# Substitutions in a minibinder against an HTH asnC-type domain-containing protein

The target was an HTH asnC-type domain-containing protein.

Target sequence: MDQIDLKLIELLRRDARVSISEISSRLNISRATVRARMKKLEKKGVIRGYSIILHNDKTDNFIRGIMMIEVDRHNADRVADILSAFPEVDFIHTTNGRFDLIIELKTQNLAEFDTILRNIRLVSGIKASETHLLLATRRAVLKSR

Starting binder sequence: SPSLILRYRLPDPENGIDSATLVLRDADGRETVLASARWRKGDSDAPYREVVRAFLALAEVLRRQ

Folding the sequences together gives this model.
């Protein structure tokens, strides 16, 4: 992945609806080159998809939480693999310090959150955890220009 | 602003006693234990479920504010 691809990705990060013409102009490459590079990035799975961001109080009623997990020695990869299979686990992060993993949970309601807490507790190799329910989320929005 | 934290610990895999603790942490970092449970491996986990129920009920109250 070269510098032109990185700049193209950065433009798309700011505004995924940016036109081919604008990308062509900003990167000083032909429109045909822009299309070919975007198609290649998508085909290779470097760009996995596009999504929209909505205001939380209108459409996003998900229950979100963060769980920090301490695992038994030598178990972090196995535990992370097991946790990745749960649909309620949105992200898994490896970290250092007292905890080995930080996971982000997303469920449709509190009953599902209760269920995933129980299911995670049953995973072999977990010594301890701390769970925080996320009460509100503020988004950093990149300014156009 | 205060934080609501659910802690779980499995102290010993052989015959350990599991524990769960619901904690309120204030802006100064002071922690107050609101509920706690301990149970042995093989016993009912009803004490754990009570602590989690308290966690979720209180978290729902805070989320609606």
């Amino acid at each position: 992945m070269d510098q032109i691809d990185l700049k193209l990705i950065e433009l798309l990060r700011r505004d995924a609806r940016v036109s081919i013409s604008e990308i062509s102009s900003r990167l000083n490459i032909s429109r045909a080159t822009v299309r070919a590079r975007m198609k290649k990035l998508e085909k290779k799975g470097v760009i996995r998809g596009y999504s929209i961001i909505l205001h939380n109080d209108k459409t996003d009623n998900f229950i979100r939480g963060i769980m920090m997990i301490e695992v038994d020695r030598h178990n972090a990869d196995r535990v992370a693999d097991i946790l990745s299979a749960f649909p309620e686990v949105d992200f898994i992060h490896t970290t250092n310090g007292r905890f080995d993993l930080i996971i982000e949970l997303k469920t449709q309601n509190l009953a599902e959150f209760d269920t995933i807490l129980r299911n995670i507790r049953l995973v072999s190799g977990i010594k301890a955890s701390e769970t925080h329910l996320l009460l509100a989320t503020r988004r950093a929005v990149l300014k156009s220009r | 602003s205060p934080s609501l934290i659910l802690r779980y610990r499995l102290p010993d895999p052989e015959n350990g006693i599991d524990s769960a603790t619901l904690v309120l942490r204030d802006a100064d970092g002071r922690e107050t234990v609101l509920a706690s449970a301990r149970w042995r491996k093989g016993d009912s986990d009803a004490p754990y479920r009570e602590v989690v129920r308290a966690f979720l009920a209180l978290a729902e109250v805070l989320r609606r504010q």

All structures and outcomes below are computed predictions, not laboratory measurements.

## Step 1: L4D+I5L+R7M

These substitutions lay in the binder's first strand. L4 had grazed target T131 and H132, I5 had packed against target E130 and H132, and R7 had formed a salt bridge with target E130.

Predicted binding was reduced, and the starting design remained the current lead. The variant could not be placed reliably on the target. Losing the charge opposite E130 or disturbing the strand may have contributed, but the effects could not be separated.

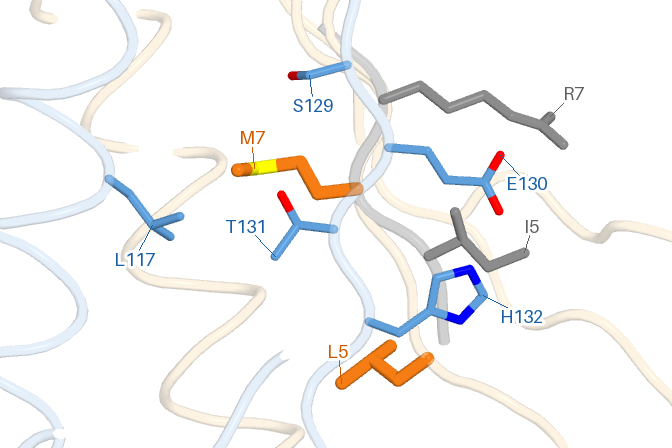
R7M and I5L are shown near target E130, T131 and H132, with old side chains in gray, new ones in orange and target residues in blue. In every panel, a dashed line is a polar contact in that particular model; the discussion ignores those that don't recur across predictions.

## Step 2: R7K+D45A+R49K

Binder R7 had paired with target E130, and loop residue D45 with target R121. R49, in the helix, had sat near the like-charged target R118.

Predicted binding was essentially unchanged, so the substitutions were not kept. K7 packed against E130 without a salt bridge, A45 hardly reached R121, and K49 made no lasting contact. Relief of repulsion at R118 may have offset the lost bridges.

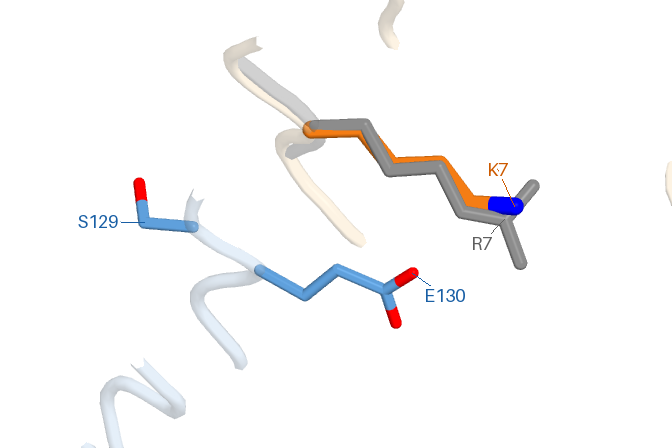
R7K is shown beside target S129 and E130.

## Step 3: V52L

V52, in the binder's helix, had only brushed target D114 and L117.

The substitution made no appreciable difference to predicted binding and was set aside. The longer leucine packed against target D114, L117 and R118, suggesting that there was room for it but little to gain.

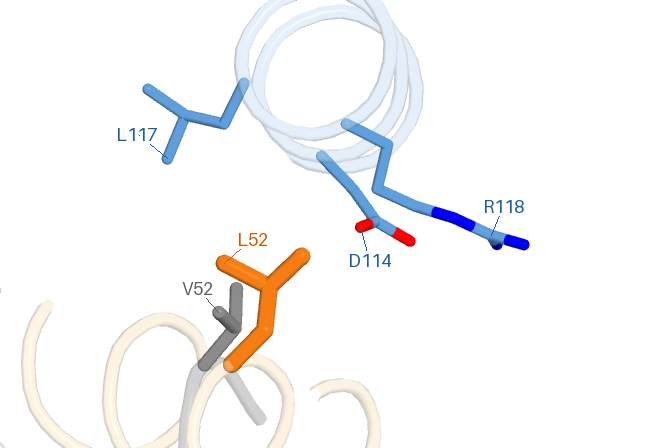
V52L is shown with target D114, L117 and R118.

## Step 4: Y8W+R9E+Y48F

In the binder's first strand, Y8 had packed against target R121 and hydrogen-bonded to target S129 through the backbone, while R9 had grazed target K127 and A128. Helix residue Y48 had also rested on R121.

Predicted binding improved, and this variant became the current lead. W8 kept its predecessor's contacts and extended to target I126, K127 and A128. E9 packed against A128 and formed a salt bridge with target R98, while F48 lay against target R118 and R121. Broader aromatic packing and a better charge match were plausible causes, although no substitution was tested alone.

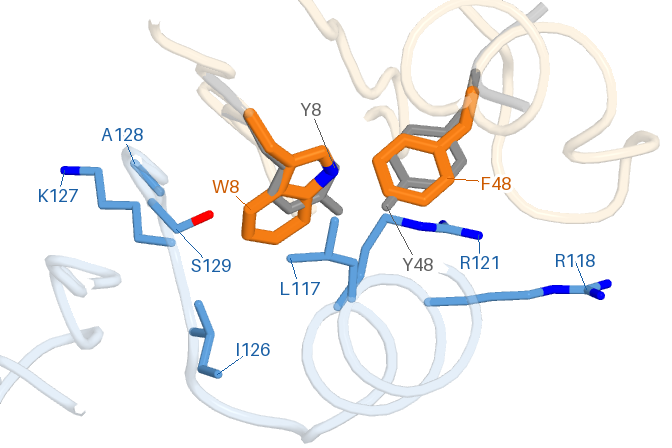
Y8W and Y48F are shown with target R118, R121 and I126 through S129.

## Step 5: R7Q+R49Y+A59L

Binder R7 had bridged to target E130. In the helix, R49 had lain against target R118 and A59 against target L133.

The current lead was retained because predicted binding fell sharply. No dependable binding arrangement emerged. Leucine may have been too bulky for the space against L133, but the other substitutions could also have been responsible.

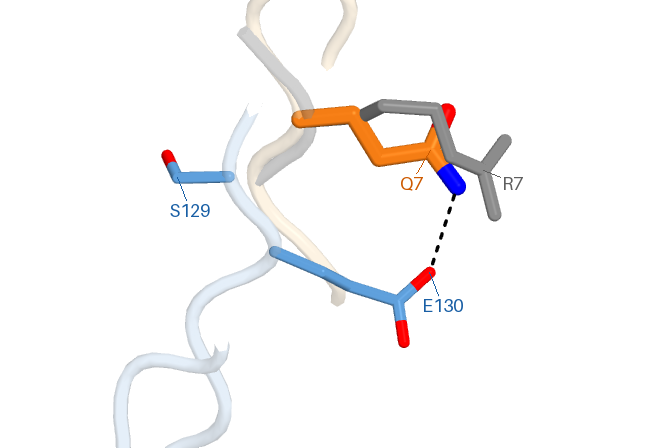
R7Q is shown next to target S129 and E130.

## Step 6: L56M+L62F+R63Y

In the binder's helix, L56 had packed against target L110, F113 and D114, and both L62 and R63 against target L135.

This combination reduced predicted binding and was dropped. M56 no longer reached L110, while binder F62 stayed on L135. Y63 contacted target I63, L133 and L135 and hydrogen-bonded to the backbone of target L134. However, binder D45, F55 and A59 lost contact with target R118, H132 and L133, respectively, suggesting that the larger rings had shifted the helix.

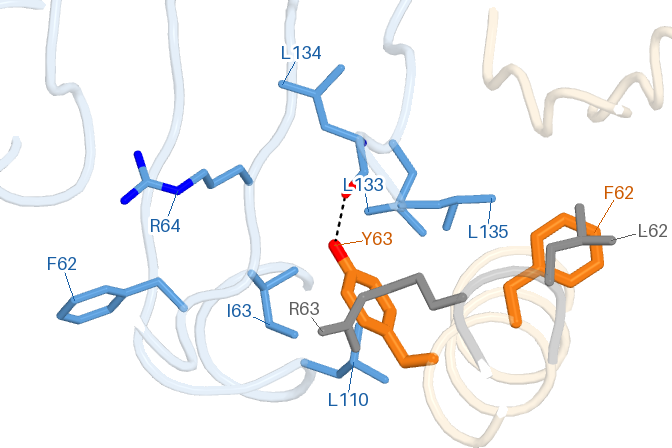
Binder substitutions R63Y and L62F are shown near target I63, L133, L134 and L135.

## Step 7: L10I

L10, in the loop after the binder's first strand, had formed a backbone hydrogen bond with target K127.

Predicted binding held level, and the current lead stood. I10 kept the bond, as expected of a contact made by the main chain. Elsewhere, binder R25 gained a salt bridge with target E130, without evident benefit.

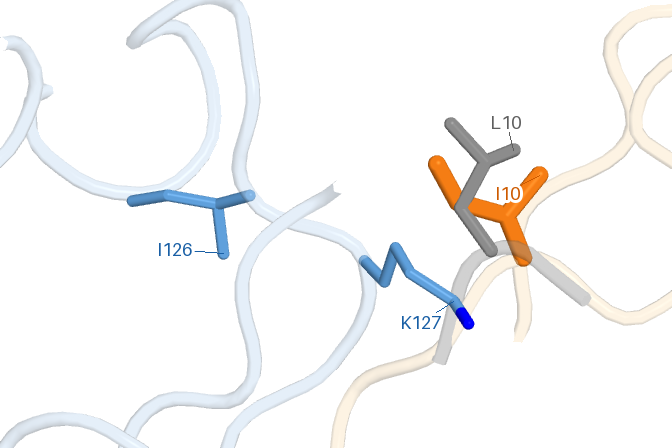
L10I is shown alongside target I126 and K127.

## Step 8: D45Q

Binder loop residue D45 had formed salt bridges with target R118 and R121 in the current lead.

Predicted binding was reduced, so aspartate was retained. Neutral Q45 only hydrogen-bonded to R121, and binder F55 lost contact with target H132. The negative charge probably helped here, although D45A had been tolerated in step 2, alongside other substitutions and before the R118 bridge appeared.

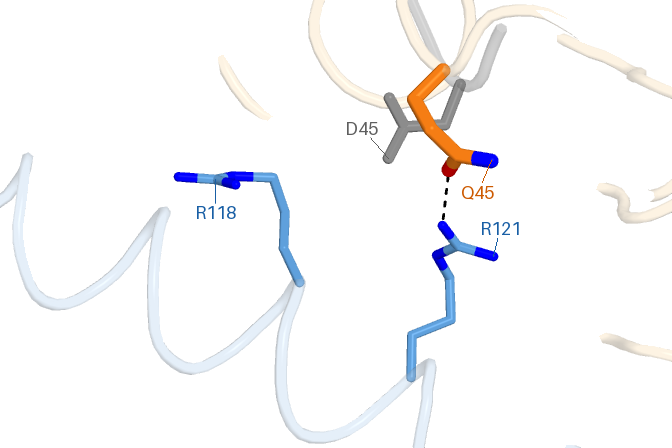
D45Q is shown with target R118 and R121.

## Step 9: S1G+L10I+E60D

The binder's N-terminal S1 had made no persistent target contact. L10 had bonded to the backbone of target K127, and helix residue E60 had packed against target L110.

With predicted binding improved, the variant took over as the current lead. G1 stayed clear of the target, I10 and D60 kept the earlier contacts, and binder R25 again bridged to target E130. Because L10I alone had produced that bridge without a gain, the contacts did not explain the result.

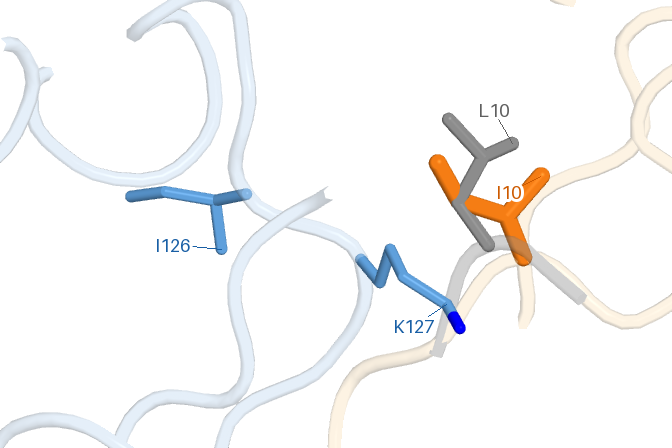
L10I is shown near target I126 and K127.

## Step 10: R25N

R25, in the binder's second strand, had formed a salt bridge with target E130.

The substitution reduced predicted binding and was not adopted. N25 made no stable target contact, probably because it lacked both the reach and the positive charge of arginine.

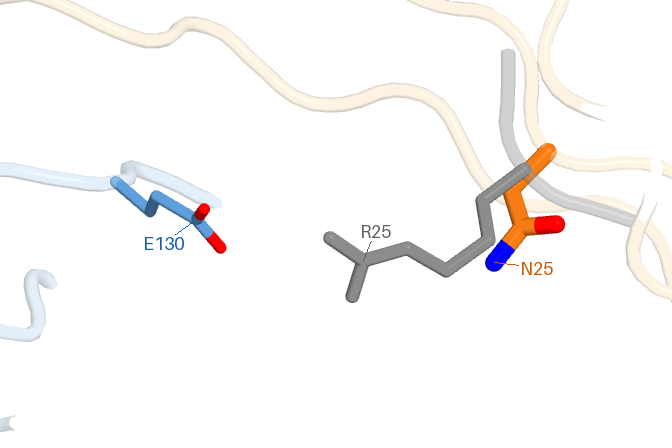
R25N is shown with target E130.

## Step 11: E9D+V52A+R63E

Binder E9 had packed against target A128, though it no longer bridged to target R98. In the helix, V52 had contacted target D114 and R63 had contacted target L135.

Predicted binding declined, leaving the current lead in place. D9 stayed on A128, but A52 and E63 made only glancing contacts. Binder L62 lost target L135, and binder R25 lost target E130. Binder L6 and F48 gained packing on target L117, and binder R53 bridged to D114, but these gains apparently did not offset the looser fit elsewhere.

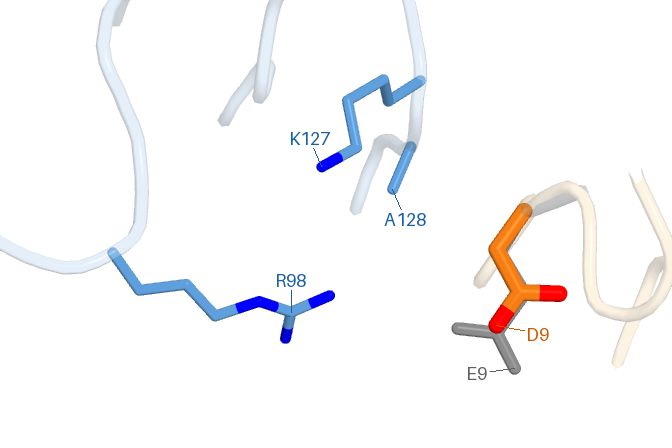
E9D is shown with target R98, K127 and A128.

## Step 12: F55Y

F55, midway along the binder's helix, had packed against target L117, T131, H132 and L133.

Predicted binding was greatly reduced, and phenylalanine was kept. Y55 hydrogen-bonded to the backbone of T131 and L133 but retained packing only with T131. The added hydroxyl probably pushed the ring out of a snug, largely nonpolar site, at a cost the hydrogen bonds did not repay.

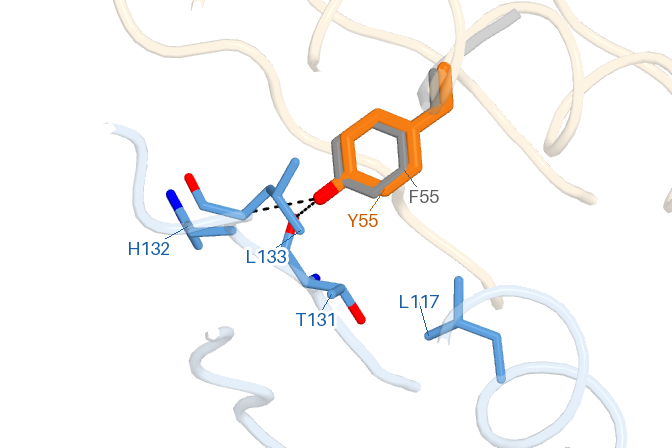
F55Y is shown among target L117, T131, H132 and L133.

## Step 13: D18E

D18, in the binder's second strand, had formed a salt bridge with target R121 in the current lead.

An improvement in predicted binding made this variant the new current lead. E18 formed the same bridge. Its extra methylene may have allowed better geometry, and glutamate generally suits strands better than aspartate, but the contacts alone did not show a cause.

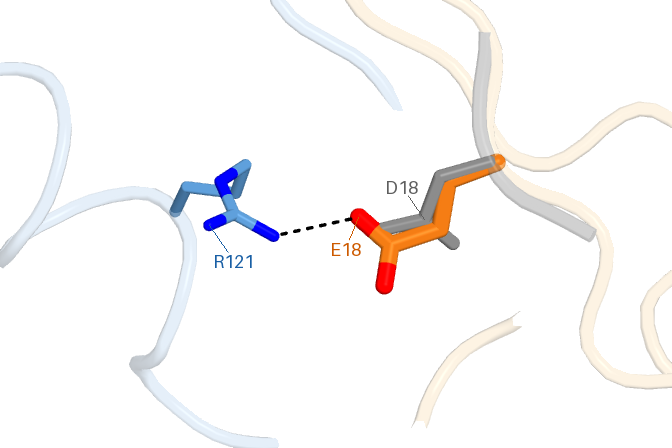
D18E is shown beside target R121.

## Step 14: P11A+L22A+D28A

Binder P11 and D28 lay in loops and L22 in the second strand. None had touched the target consistently.

Predicted binding was about the same, and the substitutions were not carried forward. The alanines also stayed off the interface. Binder L4 gained a backbone bond with target L133, and binder L6 and R63 gained packing, while W39 and F55 lost some. The bridge from binder R25 to target E130 also disappeared, suggesting that it was not indispensable.

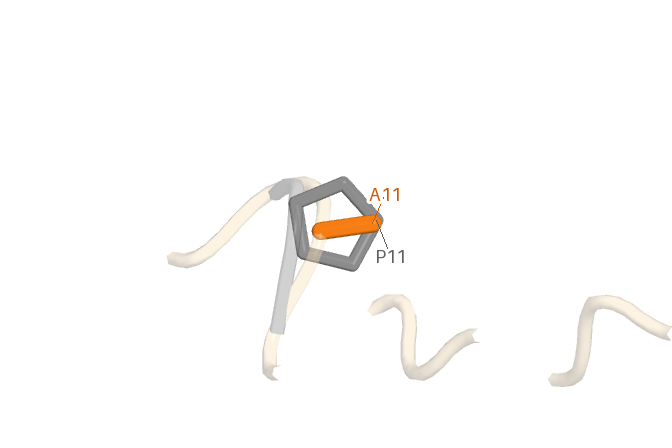
P11A is shown, with no target residue near enough to be drawn.

## Step 15: A37G

A37, in the binder's third strand, had made no sustained target contact.

The current lead stayed, as predicted binding was effectively unchanged. G37 likewise lay off the interface, which probably explained the tolerance. Binder L6 gained contact with target L117, while binder E9 lost target A128.

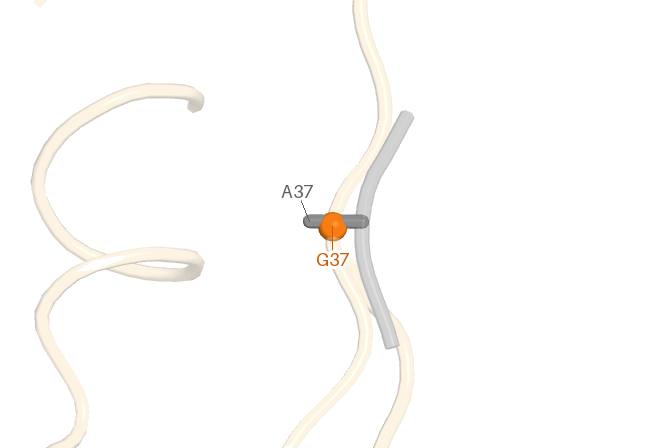
A37G is shown, with no target residue within drawing range.

## Step 16: E18S+F55Y+L56Y

Binder E18 had bridged to target R121. F55 had packed against target L117 and T131 through L133, and L56 against target L110, F113 and D114.

Predicted binding was severely reduced, and the variant was discarded. Its position on the target was too uncertain to assign contacts. F55Y had caused a large loss alone in step 12 and may have sufficed here, so the effects of the other substitutions remained unknown.

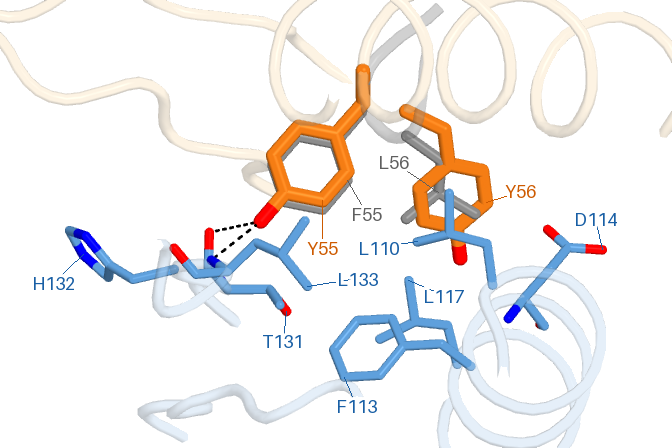
L56Y and F55Y are shown near target L110, F113, D114, L117 and L133.

## Step 17: I5N+L56N+L62Y

Binder strand residue I5 had packed against target E130 and H132. In the helix, L56 had covered target L110, F113 and D114, and L62 had rested on target L135.

A large drop in predicted binding left the current lead unchanged. N5 kept only H132, N56 scarcely reached its former partners, and Y62 remained on L135. Binder R25 and F55 also lost contact with E130 and H132, respectively. Replacing hydrophobic side chains with polar asparagine probably loosened the packing, though no single substitution could be blamed.

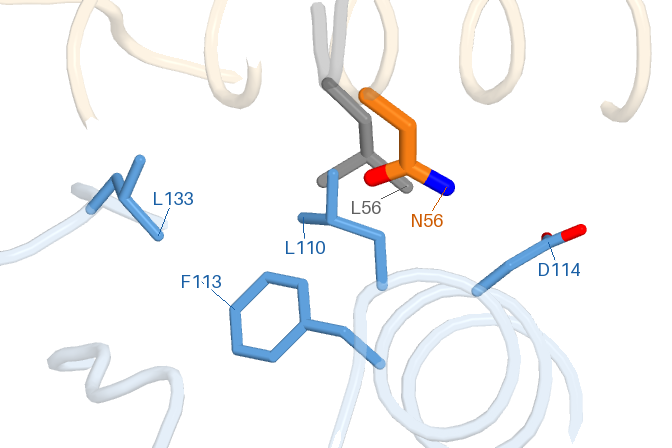
L56N is shown with target L110, F113, D114 and L133.

## Final design

The best design was the lead from step 13, carrying S1G+Y8W+R9E+L10I+D18E+Y48F+E60D. Its interface was modelled with confidence, and its predicted binding was greatly improved over the starting design.

Final binder sequence: GPSLILRWEIPDPENGIESATLVLRDADGRETVLASARWRKGDSDAPFREVVRAFLALADVLRRQ

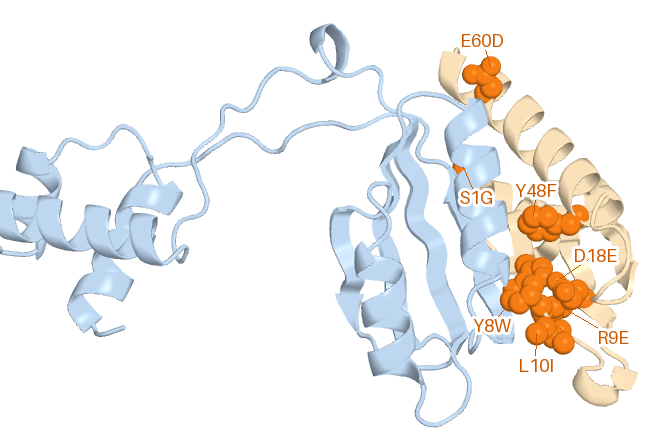
The final complex is shown with the target in pale blue, the binder in pale orange and side chains that differ from the start as orange spheres.

## What the predictions favored for this target

The predictions favored a binder strand paired with the target's strand, with backbone bonds from binder positions 6, 8 and 10 to target T131, S129 and K127. Beside it, the binder's helix supplied nonpolar packing: F55 against target L117 and T131 through L133, L56 against target L110 and F113, and A59 and L62 against target L133 and L135. Valine and leucine both suited binder position 52.

Around target R118 and R121, the favored pattern combined aromatic binder residues, W8 and F48, with acidic ones, E18 and D45. Target E130 was met by binder I5, R7 and R25. Single substitutions supported F55, E18, D45 and R25, whereas support for W8 and F48 came only from a combination.

The clearest substitution to avoid was tyrosine at binder position 55, followed by neutral amides at 25 and 45. Replacing I5 or L56, removing the charge at 7, or enlarging A59 or L62 also accompanied reduced predicted binding, but only alongside other substitutions.